# Interface edits in a minibinder against a bacterial ferredoxin-type protein

The target was a bacterial 4Fe-4S ferredoxin-type domain-containing protein.

Target sequence: MLYFYYKNNKGVKMAVKITDICINCGACIDECPVEAIVDDSENPTGEEIYYVYPDKCVECVGYYDTPACAEACPTEGCIVWDECKPGQTCREDRGEPGTPVIE

Starting binder sequence: SQYARMEADLRREGLRILREARREGLSEREVVRRFIRIHRRYMGGRPEDFAEYAFEAFIRHFGRLSPKELERRFVKLIKKFVKLVRRKANQ

Every structure and every effect on binding reported here came from computation rather than experiment.

## Step 1: A54I and L84G

The complex bearing A54I and L84G was predicted to be looser than that of the starting design, which remained the incumbent. Binder A54, in helix 3, had rested on target P74, and L84, in helix 4, on target I21. The variant could not be placed reliably, so crowding by isoleucine and a helix weakened by glycine were both possible causes.

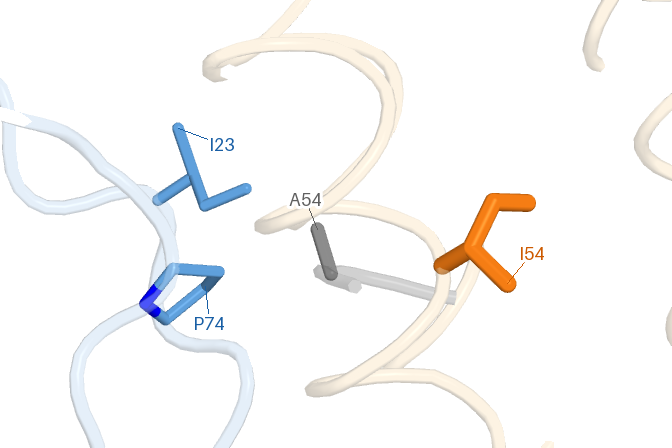
A54I laid onto the earlier pose near target I23 and P74, with the old side chain gray, the new one orange and target residues blue. Each close-up shows one of several predicted models, with close polar atoms joined by dashes; the text counts only contacts that most of the models share.

## Step 2: K76H and R87Y

Once K76H and R87Y were introduced, the binder was expected to bind far more loosely. These helix 4 residues had formed salt bridges, K76 with target D40 and R87 with target D20, and R87 had also touched target I21. No dependable pose emerged. Removing positive charge opposite an acidic surface was a plausible cause.

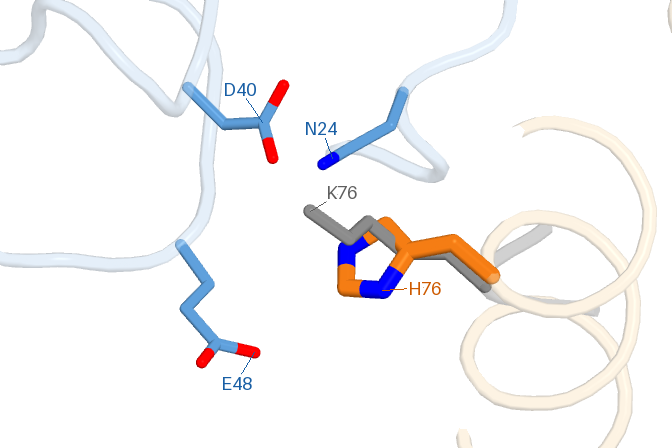
K76H beside target N24, D40 and E48.

## Step 3: L77F, K79R and L84E

For the variant with L77F, K79R and L84E, the modelled interface bound better, and all three helix 4 edits were carried forward. F77 covered target I23 and C25, as leucine had. R79 formed a salt bridge with target E48, whereas lysine had lacked a steady partner. Position 84 left target I21 for I23 and T75. Elsewhere, binder H61 met target A27 and binder F62 met target C25, while R87 lost its bridge to target D20. This step alone could not apportion the gain.

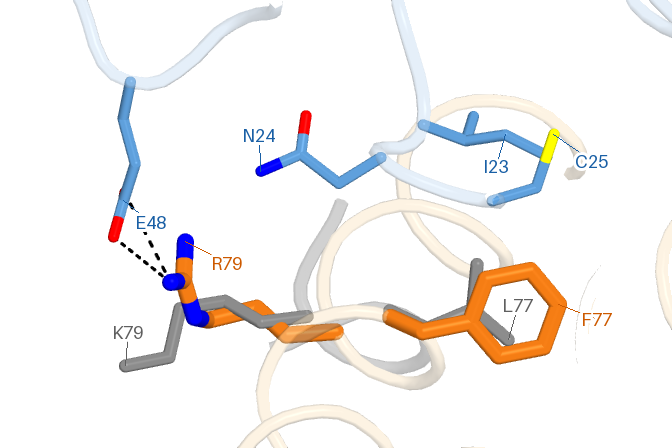
L77F and K79R with target I23, N24, C25 and E48.

## Step 4: F77M

With F77M, the binder was predicted to grip the target worse than the new incumbent did. Methionine still reached target I23 and C25, but helix 3 suffered: F50 left target T75, A57 left target C25, and Y53 lost its hydrogen bond to the backbone of target A72. The rigid ring may have helped seat the neighbouring helix.

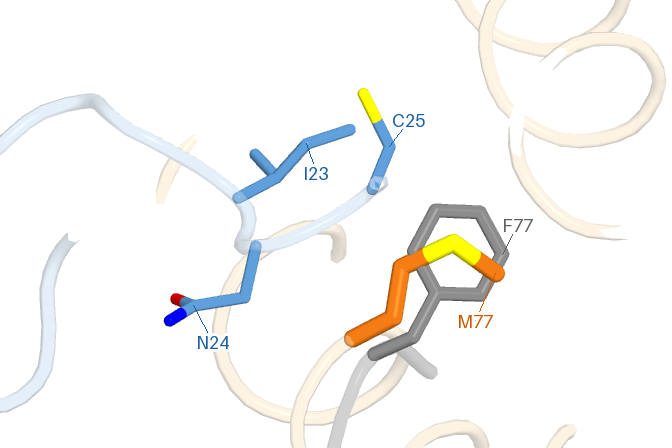
F77M beside target I23, N24 and C25.

## Step 5: R79A and R87E

Compared with the incumbent, R79A with R87E gave far worse computed binding and no trustworthy pose. Alanine could not reproduce the bridge from R79 to target E48, and glutamate reversed the charge of a residue that had lain against target I21. A poorer match to the acidic target probably contributed.

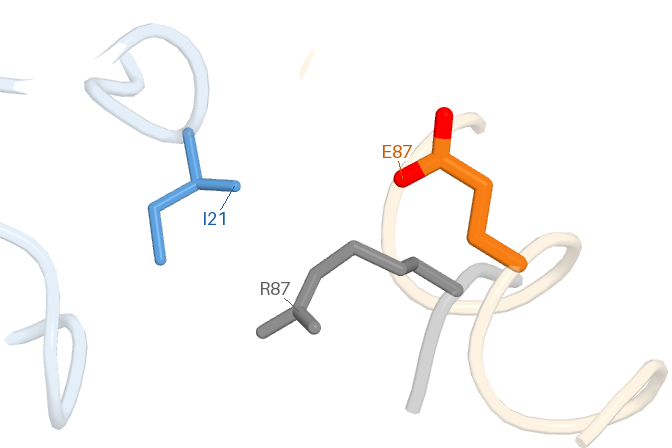
R87E laid onto the earlier pose beside target I21.

## Step 6: E84I

The complex bearing E84I was predicted to be far looser than the incumbent's. Isoleucine kept target I23 but exchanged T75 for I21. Binder R87 regained its bridge to target D20, while H61 lost its packing against target A27 and K80 its packing against target E48. Glutamate apparently supported a better overall seating, whose loss neither added hydrophobicity nor the restored bridge could offset.

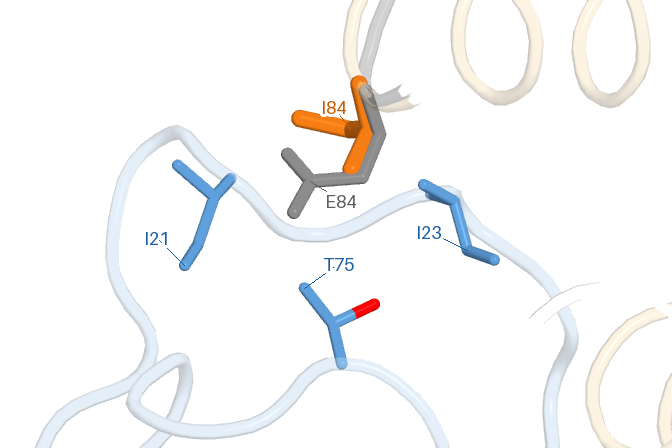
E84I with target I21, I23 and T75.

## Step 7: F50Y, H61R and E84A

Once F50Y, H61R and E84A were made, the binder was expected to hold far more loosely, and its pose changed. In helix 3, position 50 kept target I23 but lost P74 and T75. Position 61 left target G26 and A27 for E76, P100 and a hydrogen bond to the I102 backbone. Binder A84 now lay against target C25 and P74. The rearrangement could not be traced to any single edit.

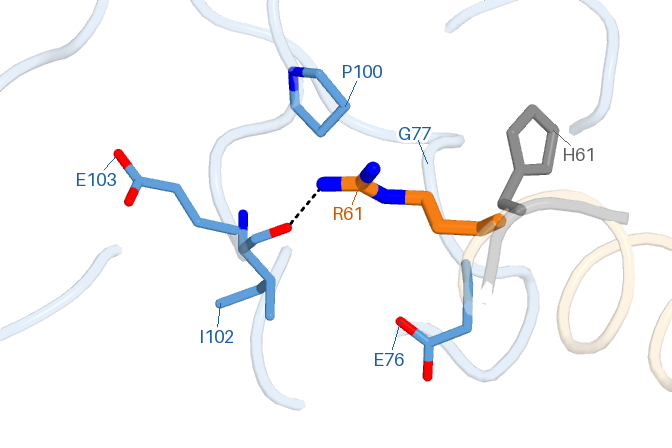
H61R near target E76, P100 and I102, with the old binder laid onto the new pose.

## Step 8: R79H

For the R79H variant, the modelled interface bound worse. The salt bridge to target E48 disappeared, and histidine found no lasting partner. Being shorter and mostly uncharged, it was presumably unable to engage that carboxylate, which suggested that R79 was useful in its own right.

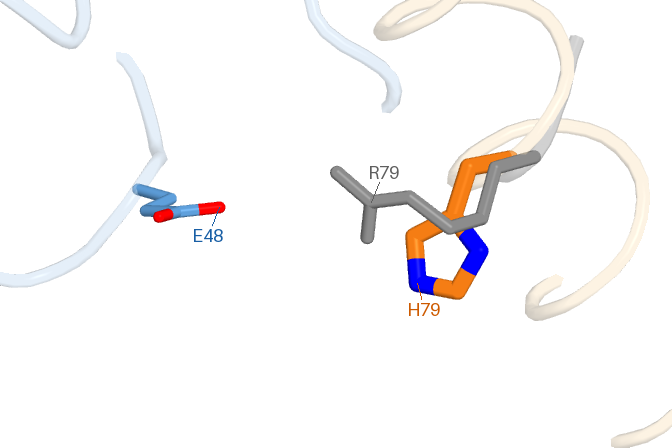
R79H opposite target E48.

## Step 9: A54R, F62S and R73A

With A54R, F62S and R73A, the predicted grip was far worse, and the binder's placement was uncertain. In the incumbent, A54 had touched target P74, F62 had covered target C25 and G26, and R73 had paired with target D39. Bulk at position 54, lost packing and the missing charge were all candidate causes.

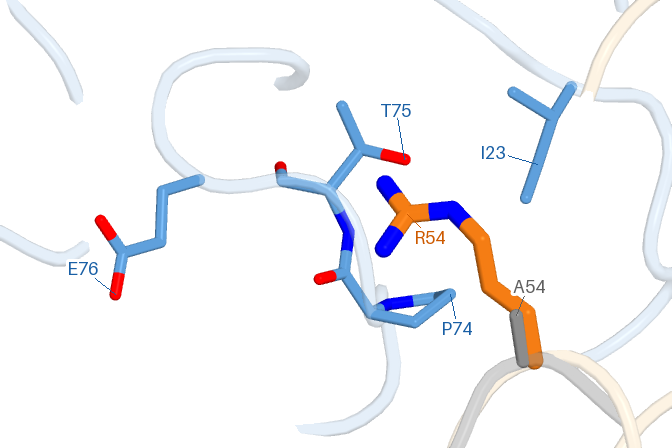
A54R laid onto the earlier pose near target I23, P74, T75 and E76.

## Step 10: K76H and K80Y

Set against the incumbent, K76H with K80Y was computed to bind worse. H76 replaced salt bridges to target D40 and E48 with packing and hydrogen bonds to N24, D40 and the E48 backbone. Binder Y80 kept target I23 and reached I49, but gave up lysine's contacts with N24 and E48, including a backbone hydrogen bond. The new contacts seemed a poor trade for two positive charges.

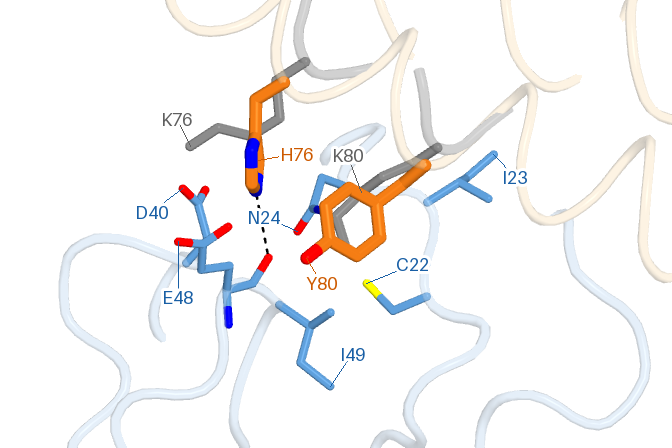
K80Y and K76H among target I23, N24, D40, E48 and I49.

## Step 11: K80F and R87L

The complex bearing K80F and R87L was predicted to be far looser, and it had no well-defined pose. Phenylalanine's side chain could not donate the hydrogen bond that K80 had made to the backbone of target E48, and leucine removed the arginine beside target I21. Hydrophobic surface was apparently no substitute for this pair of basic residues.

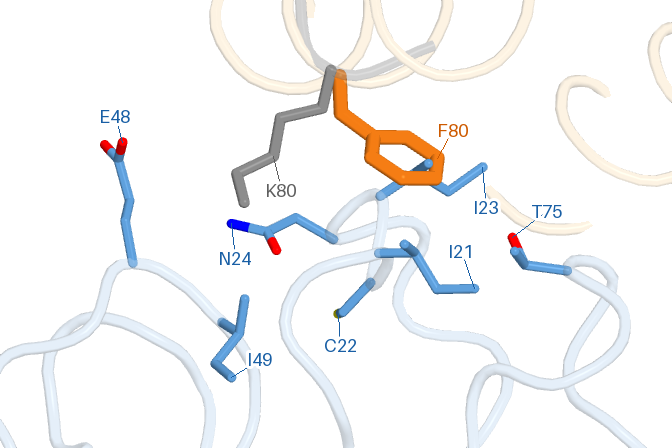
K80F laid onto the earlier pose near target I23, N24, E48 and I49.

## Step 12: F50I

Once F50I was introduced, the binder was expected to bind more loosely. Isoleucine retained target P74 and T75 but no longer reached I23. Binder H61 parted from target A27 and binder F62 from target C25, and a new salt bridge from binder K88 to target E76 did not compensate. The branched side chain was probably too short to span this patch.

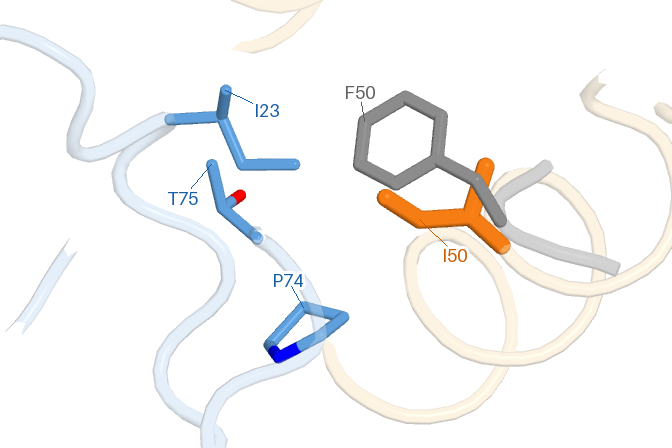
F50I against target I23, P74 and T75.

## Step 13: F50L

For the F50L variant, the modelled interface also bound worse. Leucine kept only target P74, losing I23 and T75, and binder H61 shifted from target A27 to I29. Together with isoleucine, this implied that position 50 needed the breadth of the ring as well as its hydrophobicity.

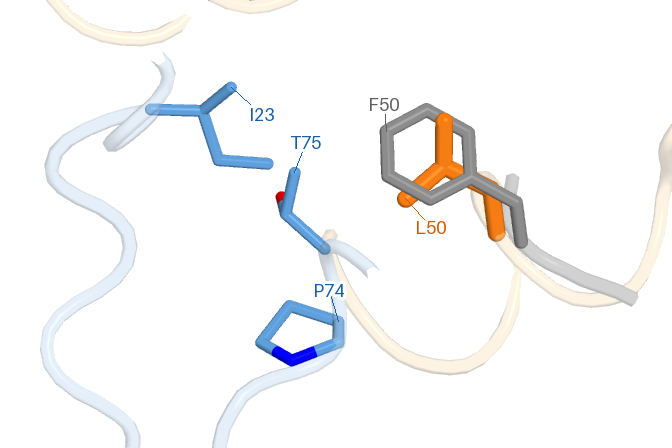
F50L against target I23, P74 and T75.

## Step 14: A54G, F58K and E84L

With A54G, F58K and E84L, the binder was predicted to grip far worse, and no reliable pose was found. Glycine removed the methyl group facing target P74, lysine put a charge where F58 had grazed target C25, and leucine displaced the glutamate at target I23 and T75. The last edit recalled E84I, although any of the three could have contributed.

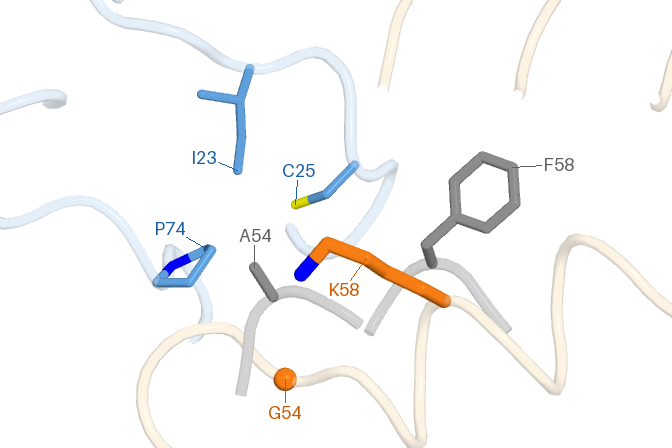
F58K and A54G laid onto the earlier pose near target I23, C25 and P74.

## Step 15: F62N

Relative to the incumbent, F62N improved computed binding and was carried forward. The helix 3 phenylalanine had covered target C25 and G26, whereas asparagine only brushed C25. Binder F58 now settled against target C25, and R87 hydrogen-bonded to the backbone of target E76, although F50 lost target T75 and H61 lost target A27. The smaller residue may have made room for F58, but the contacts did not clearly explain the gain.

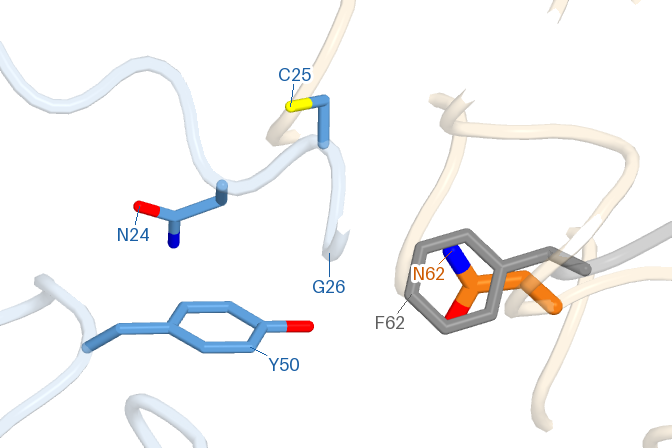
F62N beside target N24, C25, G26 and Y50.

## Step 16: A54W and R87L

The complex bearing A54W and R87L was predicted to be far looser than the new incumbent's, with no credible pose. Tryptophan was probably too large for the space alanine had occupied against target P74. Leucine, replacing the arginine at target I21, also could not maintain its hydrogen bond to target E76.

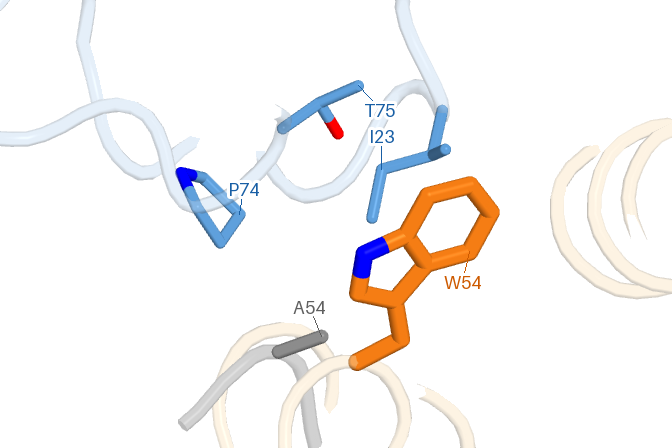
A54W near target I23, P74 and T75.

## Step 17: R73D

Once R73D was made, the binder was expected to bind far more loosely. The helix 4 arginine had formed a salt bridge with target D39, whereas aspartate made no persistent contact. Turning an attraction into a likely repulsion offered the simplest explanation.

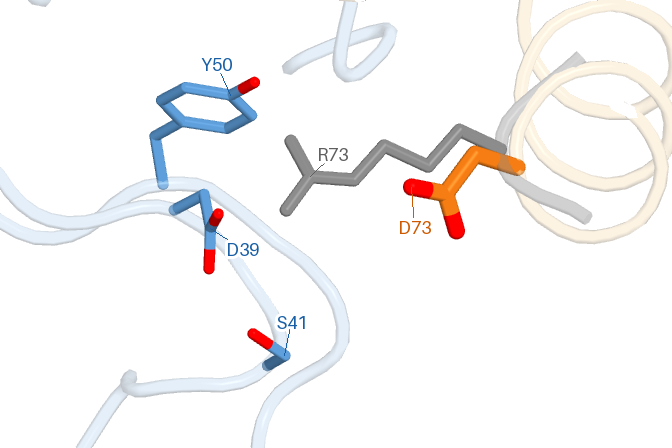
R73D near target D39, S41 and Y50.

## Step 18: Y53R and K76M

For the variant with Y53R and K76M, the modelled interface bound better, and both edits were kept. In helix 3, Y53 had lain against target A72 and P74 and hydrogen-bonded to the A72 backbone. R53 stayed on target P74 and bonded to the backbones of E71, A72 and C73, at a helix end where exposed carbonyls would suit a guanidinium group. M76 surrendered the bridge to target D40 and only skimmed N24, D40 and E48. Binder F50 regained target T75, while R87 lost its bond to target E76. The contacts pointed to R53, but neither edit was tested alone.

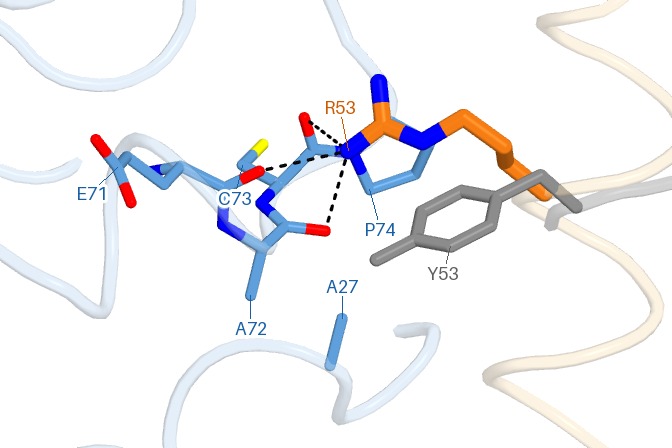
Y53R with target A27, E71, A72, C73 and P74.

## The final design

The best design carried Y53R, F62N, K76M, L77F, K79R and L84E. It was predicted to bind far better than the starting design, and its interface was modelled with confidence.

Final binder sequence: SQYARMEADLRREGLRILREARREGLSEREVVRRFIRIHRRYMGGRPEDFAERAFEAFIRHNGRLSPKELERRFVMFIRKFVKEVRRKANQ

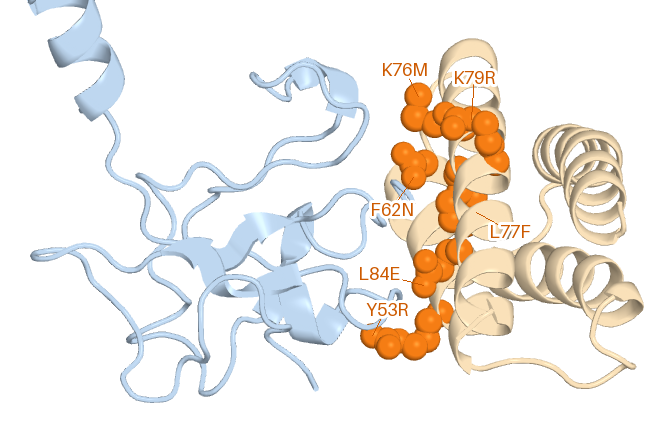
The final complex, with the target pale blue, the binder pale orange and side chains that differ from the start as orange spheres.

## What the predictions favored

The predictions favored a nonpolar centre on binder helices 3 and 4, set against the target loops bearing I23, C25 and P74. Phenylalanine outperformed isoleucine and leucine at position 50, and methionine at position 77. Binder A54, A57 and F58 completed this surface. Alanine appeared the safest choice at position 54, although its replacements were only tested alongside other edits.

Around that centre, the predictions favored long, basic side chains: R73 for target D39, R79 for target E48, K80 for target N24 and the E48 backbone, R53 for the target backbone from E71 to C73, and R87 against target I21. Single edits supported only R73 and R79. Other polar residues also had a place, with E84 against target T75, H61 bonded to target D30, and N62 bonded, in the final model, to the backbone of target C25.

The changes to avoid were an acidic residue at position 73, histidine at 79, isoleucine at 84 and smaller aliphatic residues at 50 or 77, along with, less certainly, bulk at 54 or the removal of two basic residues from helix 4 at once. Not every salt bridge had to be preserved, since those to target D20 and D40 were lost in steps that improved predicted binding.